# Mutating a nanobody against an Actinomadura DUF4279 protein

The site on this DUF4279 domain-containing protein from Actinomadura poses a mixed chemical problem. Aromatic and aliphatic side chains lie among acidic and small polar residues, spread over strands and loops. A binder has to cover the nonpolar surfaces while leaving nearby polar groups either paired or in water.

Target sequence: MSSYYQIFLRAPEVGERLLSDIAGAAGVELSSSSTSGGGIDFAGGADTVKVQVELSHEFDDDYGIPFSQYPVVVTVIDLERSAAREEVLARDVFNKLAEAGIYSMLFVHDLSVLIDRADP

Starting nanobody (VHH) sequence: QLQLQESGPGLVKPSETLSLTCTVSGGSINSSNYLWGWIRQPPGKGLEWIGHIFLGDLTKYNPSLENRVTISVDTSKNQFSLKLSSVTAADTAVYYCARLRFGGGSGVTVDVRGQGTLVTVSS

Folding the sequences together gives this model.
């Protein structure tokens, strides 16, 4: 029915390095966004994937997941609407960001399932 | 206390667009931890999920209705809406708006539901 994959992260600095790492991990170019009602700071896309970035989200902690400790959220969206492919894409982004070795991260499904985590 | 109130015409002609608004009071539609959605119950049948909106613009719809449904948010009025185009008699149902939350594993569950409004599709 619903399927949303997100990466919540804490970066040493919120700036050009973080945005470059997200763009590279997702294979997109990011540009600033003013999507009304959404709170999205940056967005980007390629043929089959869309990425949205909030640099300072306001999610409350829930389901035993400490969202408030990970201010940045990256939402990965499959434009062909395959939940299985969306998970694969989001996992690839998570893994590539983990390779940078500087981000504390949570890989989350539907705001309620902590799939994985990584620390520097 | 959070309350949801459906509004809109109770009678819609075939081939026209069903349009409903849900007004949220006692809470904010901008709360990030929740989804906002529409559910309906045709006469003599079970509840059918129509769709929801998450984070103000991420929509997902029941595949059987996807081509005819639009859900949107008006944050300035603390409202969200349903439009269902090209209606037929099969779209006659009680329509509920709802605040939803993820169910801790799969799917979404109804957290708060409106009272419902009957919409009849008839000539």
């Amino acid at each position: 029915m619903s399927s949303y994959y997100q990466i919540f992260l804490r970066a040493p600095e919120v700036g050009e390095r973080l945005l470059s790492d997200i763009a590279g991990a997702a294979g997109v170019e990011l540009s600033s966004s003013s999507t009304s009602g959404g709170g999205i700071d940056f967005a980007g896309g390629a043929d089959t994937v869309k990425v949205q970035v909030e640099l300072s989200h306001e999610f409350d902690d829930d389901y035993g997941i400490p969202f408030s400790q990970y201010p940045v959220v990256v939402t990965v969206i499959d434009l062909e609407r395959s939940a299985a492919r969306e998970e694969v894409l989001a996992r690839d982004v998570f893994n590539k960001l983990a390779e940078a070795g500087i981000y504390s991260m949570l890989f989350v499904h539907d705001l309620s399932v902590l799939i994985d985590r990584a620390d520097p | 206390q959070l309350q949801l109130q459906e509004s809109g015409p109770g009678l819609v002609k075939p081939s026209e667009t069903l349009s409903l608004t849900c007004t949220v009071s006692g809470g904010s539609i901008n709360s990030s931890n929740y989804l906002w959605g529409w559910i309906r119950q045709p006469p003599g049948k079970g509840l059918e999920w129509i769709g929801h909106i998450f984070l103000g613009d991420l929509t997902k719809y029941n595949p059987s209705l996807e081509n005819r449904v639009t859900i949107s948010v008006d944050t300035s009025k603390n409202q969200f809406s349903l439009k269902l185009s090209s209606v037929t008699a099969a779209d006659t149902a009680v329509y509920y708006c709802a605040r939803l939350r993820f169910g801790g594993g799969s799917g979404v569950t109804v957290d708060v539901r409106g009272q419902g409004t009957l919409v009849t599709v008839s000539s």

All structures and binding effects here are computed estimates that await experimental confirmation. Numbering is sequential along each chain and follows no antibody scheme. Each round mutates the reference, meaning the best design so far, and is compared with it.

## Round 1: H to I at position 52

In the binder's CDR2, H52 rests against target S2 and hydrogen bonds to target Y4. With isoleucine, the modelled interface deteriorates sharply, and the reference stays. No reliable pose emerges. Isoleucine cannot make the side-chain hydrogen bond, and its branched shape may fit poorly where a flat ring sits.

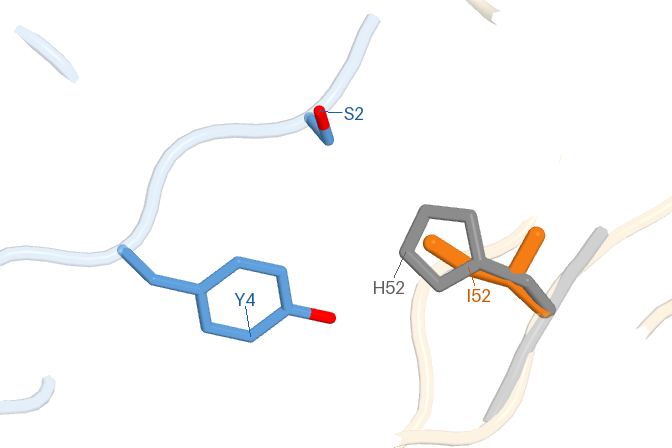
H to I at position 52 is overlaid on the reference pose, with the old side chain gray, the new one orange, and target S2 and Y4 blue. In every panel, a dashed line is a polar contact in that particular model; the discussion ignores those that don't recur across predictions.

## Round 2: R to M at position 101, F to N at position 102

In CDR3, R101 forms a salt bridge with target D62 and both touches and hydrogen bonds to target Y63. Binder F102 contacts target Y4, D110 and L111, while its backbone hydrogen bonds to Y63.

The modelled interface deteriorates greatly, and both mutations are dropped. The variant cannot be placed with confidence. Losing the charge, the aromatic ring or both could be responsible.

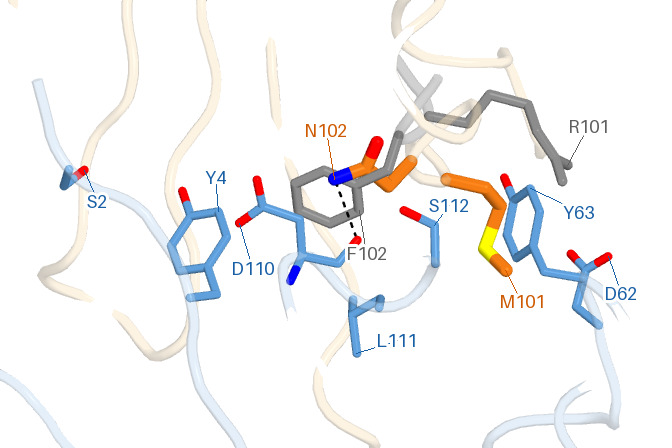
R to M at position 101 and F to N at position 102 appear with target Y4, D62, Y63, D110 and L111.

## Round 3: L to I at position 58, K to H at position 60

In CDR2, L58 lies against target Y4 and I77. Binder K60 also touches Y4 and hydrogen bonds to the backbone of target S3. Under this pair the modelled interface deteriorates, so the reference holds. The new pose is uncertain. Altered branching or a shorter reach may disturb the fit around Y4, but this round cannot separate them.

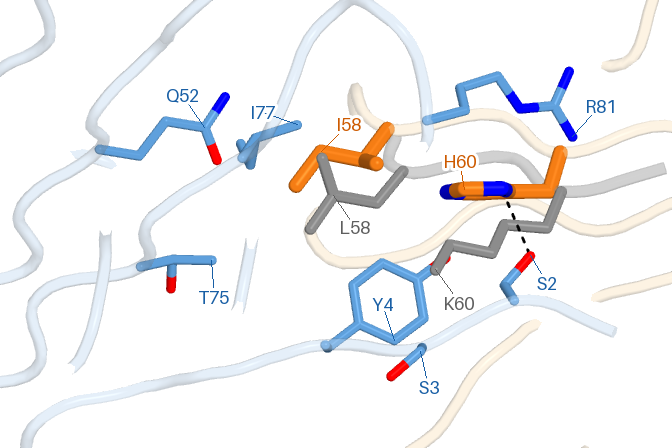
L to I at position 58 and K to H at position 60 are shown near target S3, Y4 and I77.

## Round 4: G to W at position 105

G105 in CDR3 only grazes target S112 and V113. The modelled interface is essentially unchanged, and glycine stays. The tryptophan meets target H109 and V113, and binder G104 gains a backbone hydrogen bond to target S112. These added contacts do not explain the neutral result.

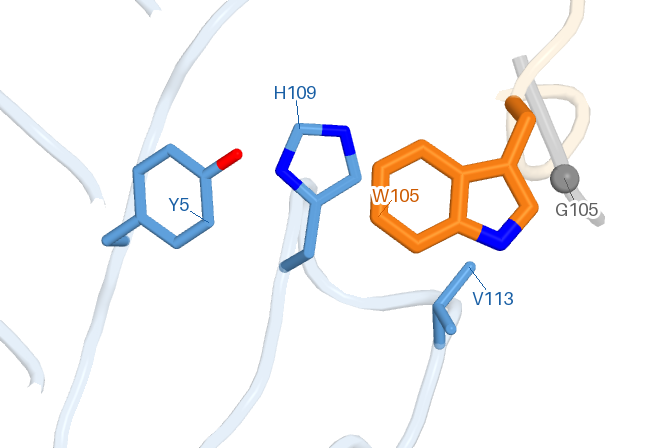
G to W at position 105 is drawn with target Y5, H109 and V113.

## Round 5: L to F at position 58

Phenylalanine replaces the CDR2 leucine that touches target Y4 and I77. The modelled interface deteriorates, and leucine is retained. No dependable pose is available, but a larger, rigid ring plausibly crowds this nonpolar patch.

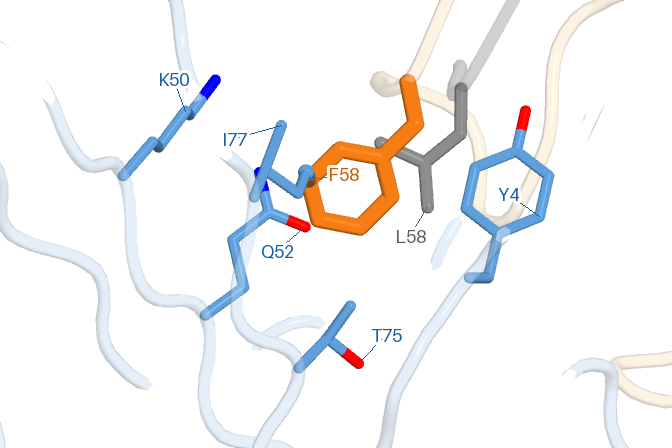
L to F at position 58 appears among target Y4, K50, Q52, T75 and I77.

## Round 6: R to E at position 101

This mutation reverses the charge of binder R101, which pairs with target D62 and contacts target Y63. The result is a deterioration of the modelled interface, leaving the reference as it is. The variant's placement is unresolved. Glutamate probably exchanges attraction to D62 for repulsion.

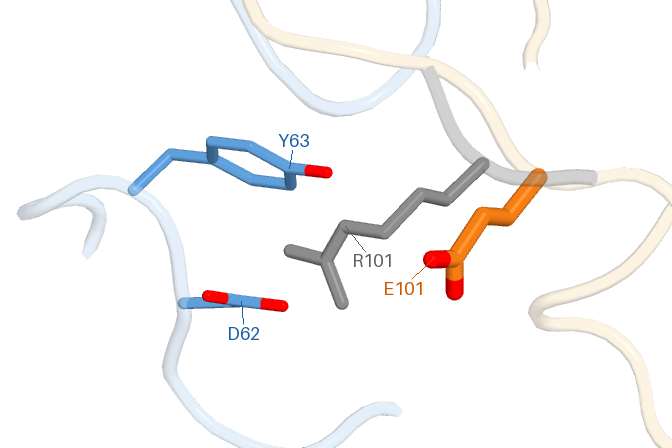
R to E at position 101 is shown beside target D62 and Y63.

## Round 7: F to Y at position 54

F54 in CDR2 sits against target Y4 and L111, and tyrosine adds a hydroxyl to its ring. The modelled interface deteriorates, so phenylalanine stays. New contacts cannot be assigned reliably. The hydroxyl may lack room, or may lose its water without finding a partner.

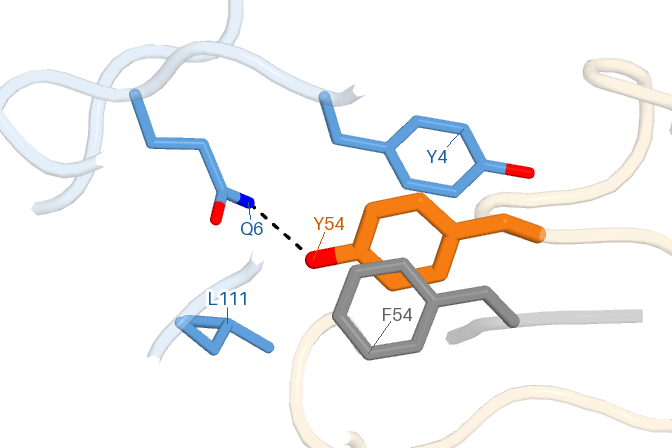
F to Y at position 54 is drawn with target Y4, Q6 and L111.

## Round 8: R to K at position 101

Binder R101 makes a salt bridge to target D62, and leans on and hydrogen bonds to target Y63. With lysine the modelled interface improves, and this variant becomes the reference.

K101 keeps the salt bridge and the contact with Y63 but gives up the hydrogen bond, which therefore seems dispensable. A compact amine on a flexible chain may fit more easily here than arginine's broad guanidinium group, although the contacts alone do not explain the gain.

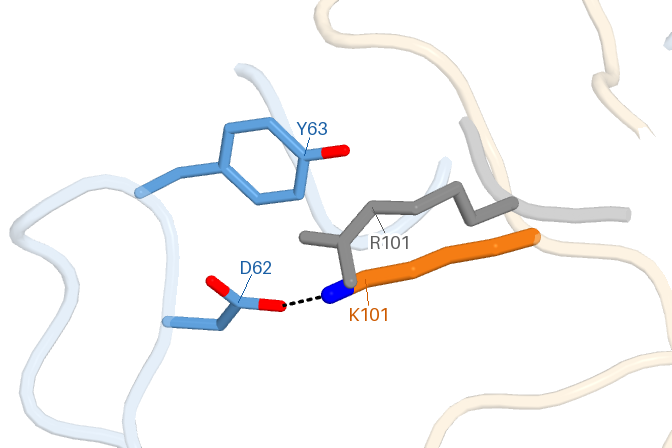
R to K at position 101 appears alongside target D62 and Y63.

## Round 9: L to I at position 58

Binder L58, in contact with target Y4 and I77, now changes to its isomer alone. The modelled interface deteriorates, and the mutation is set aside.

I58 still touches I77 but no longer Y4. Elsewhere, binder S32 gains a hydrogen bond to target E54, while binder N33 loses its bond to the backbone of target D60. Moving the branch closer to the backbone probably spoils the fit against Y4.

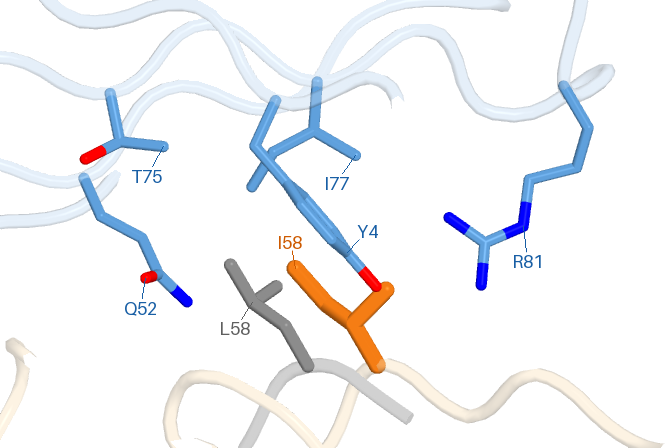
L to I at position 58 is shown with target Y4, Q52, T75, I77 and R81.

## Round 10: L to F at position 58

Phenylalanine again replaces the leucine beside target Y4 and I77, this time in the binder carrying K101. The modelled interface deteriorates severely, and the reference is kept. Again no trustworthy pose results. Losses in both backgrounds suggest that shape matters here as well as hydrophobicity.

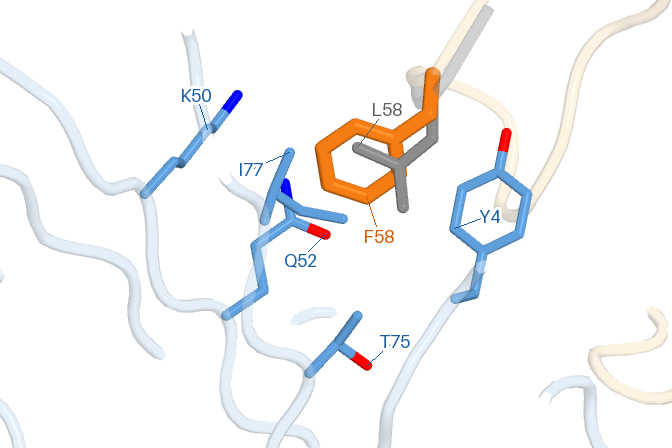
L to F at position 58 is drawn near target Y4, K50, Q52, T75 and I77.

## Round 11: N to V at position 33, L to T at position 58

N33 in CDR1 touches target F59 and hydrogen bonds to the backbone of target D60, while binder L58 covers target Y4 and I77. A large deterioration of the modelled interface follows, and neither mutation is kept.

The binding geometry is uncertain. Valine cannot supply asparagine's hydrogen bond, and threonine offers less nonpolar surface than leucine, so either may contribute.

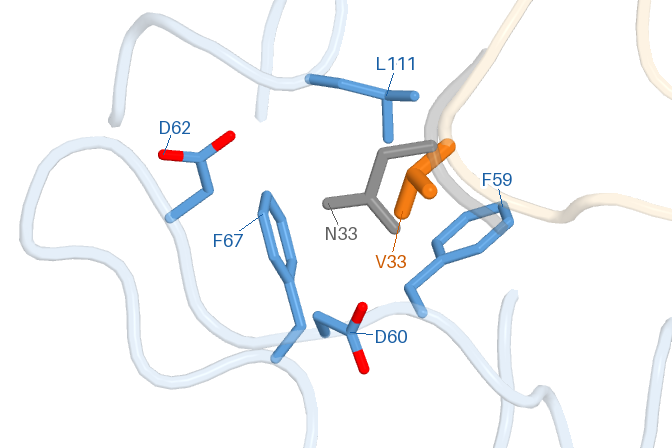
N to V at position 33 is overlaid on the reference pose near target F59, D60 and D62.

## Round 12: F to Q at position 102

In the current reference, binder F102 contacts target S2, Y4, D110 and L111, with a backbone hydrogen bond to target Y63. Glutamine makes the modelled interface deteriorate greatly and is discarded. The prediction settles on no clear pose. Since glutamine could make the same backbone bond, the missing ring is the likelier cause.

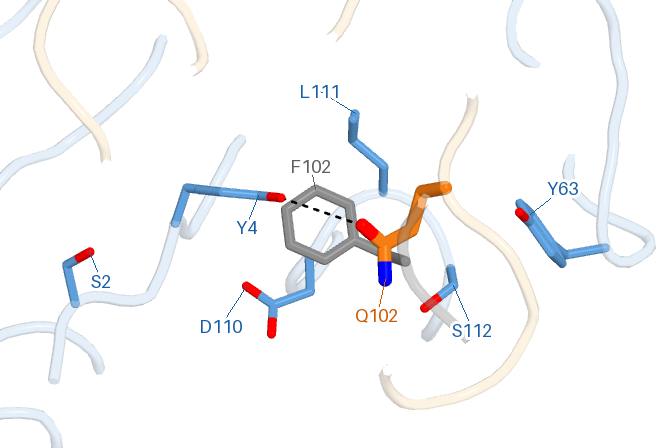
F to Q at position 102 appears with target S2, Y4, Y63, D110 and L111.

## Round 13: D to T at position 57, G to T at position 104

D57 in CDR2 forms a salt bridge with target K50 and a hydrogen bond with target Q52. G104 in CDR3 lightly brushes target Y63, S112 and V113. The modelled interface improves, and both threonines join K101 in the reference.

T57 keeps the bond to Q52 without the salt bridge, and T104 only skims S112. Binder H52 gains contact with target S2 and Y4, and binder F54 with target F59. The benefit may come from CDR2 settling more closely, but neither mutation can be credited alone.

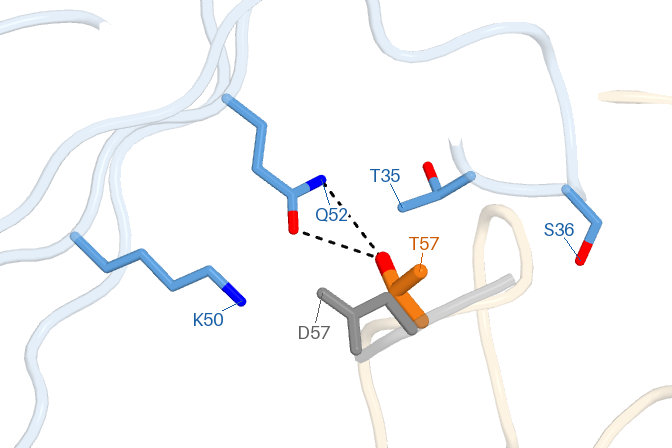
D to T at position 57 is shown among target T35, S36, K50 and Q52.

## Round 14: F to Y at position 102

A hydroxyl is added to binder F102, whose ring lies among target S2, Y4, D110 and L111. The modelled interface deteriorates steeply, so phenylalanine remains. The variant has no reliable placement. The hydroxyl may crowd a snug site, which together with the glutamine result suggests a need for both the size and the nonpolar character of phenylalanine.

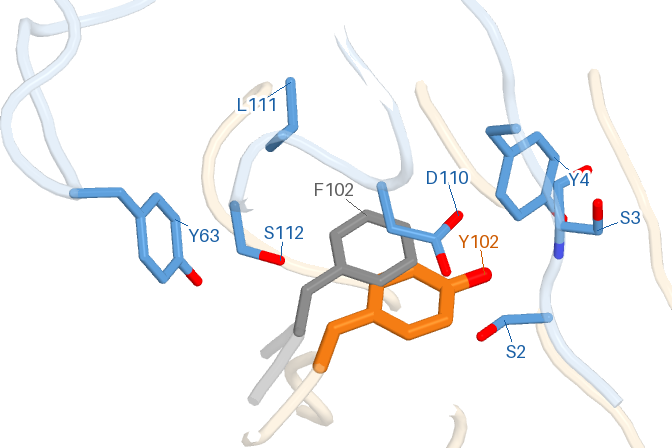
F to Y at position 102 is overlaid on the reference pose with target S2, Y4, D110 and L111.

## Round 15: K to H at position 101

Binder K101 pairs with target D62 and lies along target Y63. With histidine, the deterioration of the modelled interface is large, and lysine stays. H101 hydrogen bonds to both residues and still touches Y63, but the salt bridge is gone. Histidine is shorter and mostly uncharged at neutral pH, so its hydrogen bonds apparently cannot replace the ion pair.

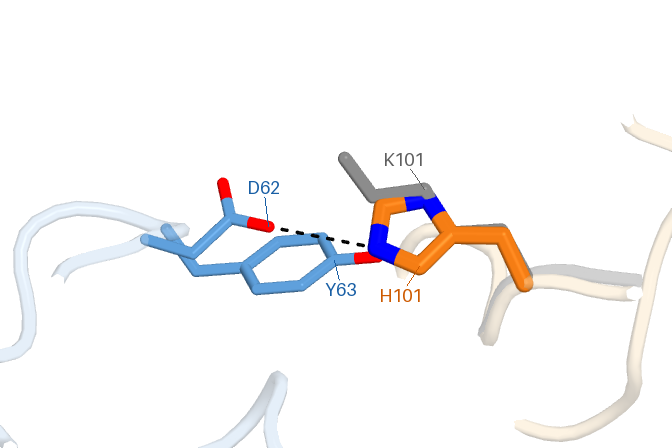
K to H at position 101 is drawn beside target D62 and Y63.

## Round 16: K to N at position 101

Asparagine replaces the same binder lysine, the partner of target D62 and Y63. The modelled interface deteriorates heavily, and the reference stands. No pose is dependable enough to read contacts from. A short, neutral amide probably lacks both the reach and the charge to pair with D62.

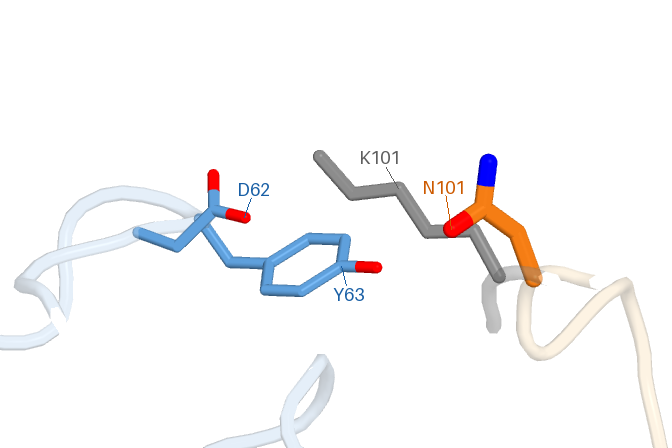
K to N at position 101 is overlaid on the reference pose beside target D62 and Y63.

## Round 17: L to T at position 55

L55 in CDR2 leans against target F59. The modelled interface holds about steady, and the reference keeps leucine. T55 still touches F59, although nonpolar contact is lost between binder H52 and target Y4, and between binder L58 and target Q52. A smaller side chain seems sufficient at this spot.

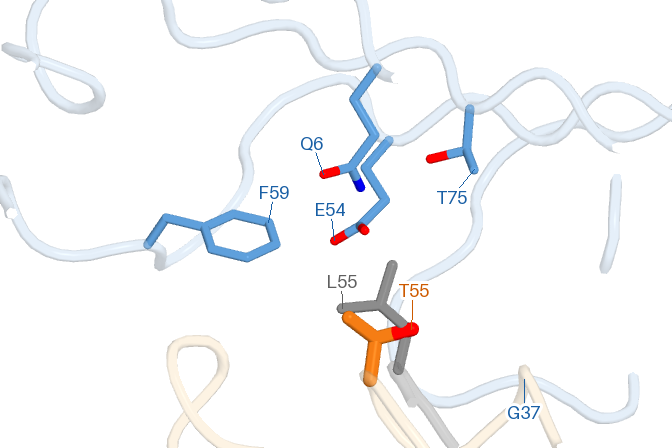
L to T at position 55 appears with target Q6, G37, E54, F59 and T75.

## Round 18: S to R at position 32

S32 in CDR1 touches target F59. Arginine improves the modelled interface and is carried into the reference.

R32 keeps the F59 contact and reaches further across the target, forming a salt bridge with E54, hydrogen bonding to the backbone of G38 and lying against E58. Binder H52 loses contact with target S2, as does binder F54 with F59. Bringing a long, positive side chain to this acidic patch probably outweighs those losses.

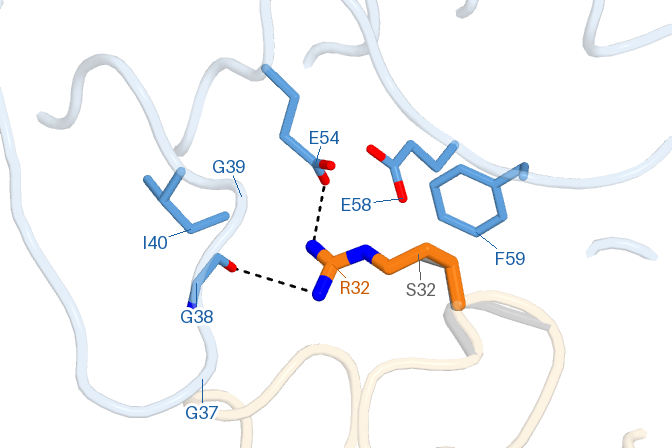
S to R at position 32 is shown with target G38, E54, E58 and F59.

## The final design

The best design overall carries S to R at position 32, D to T at position 57, R to K at position 101 and G to T at position 104. Its modelled interface improves greatly on the start, although confidence in that interface is only moderate.

Final sequence: QLQLQESGPGLVKPSETLSLTCTVSGGSINSRNYLWGWIRQPPGKGLEWIGHIFLGTLTKYNPSLENRVTISVDTSKNQFSLKLSSVTAADTAVYYCARLKFGTGSGVTVDVRGQGTLVTVSS

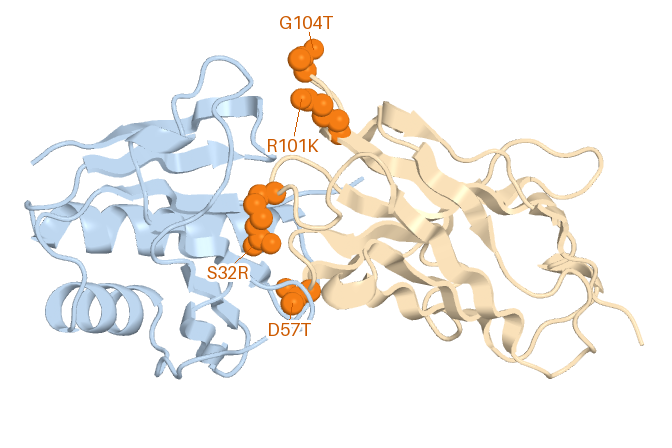
The whole final complex shows the target in pale blue and the binder in pale orange, with side chains that differ from the start as orange spheres.

## What this target wants from a binder

The predictions favor a closely fitted nonpolar core around target Y4, I77 and L111, supplied by binder F54, L58 and F102. Even conservative mutations weaken predicted binding here. Those to avoid are tyrosine at 54 or 102, glutamine at 102, and isoleucine or phenylalanine at 58. Beside this core, binder H52 hydrogen bonds to target Y4 and is strongly preferred over isoleucine. Binder N33 and K60 bond to the target backbone, but they change only in paired mutations, so their individual importance is uncertain.

Around the core, the predictions favor long, positive side chains that reach the target's acids: arginine at binder position 32 for target E54, and lysine, ahead of arginine, at 101 for target D62. Acidic or shorter neutral residues at 101 are disfavored. Threonines at binder positions 57 and 104 are favored as a pair, while 55 and 105 each tolerate the one mutation tried without benefit. Overall, the predictions favor preserving the core's shape and matching the acidic patches beside it, since extra contact alone need not improve the modelled interface.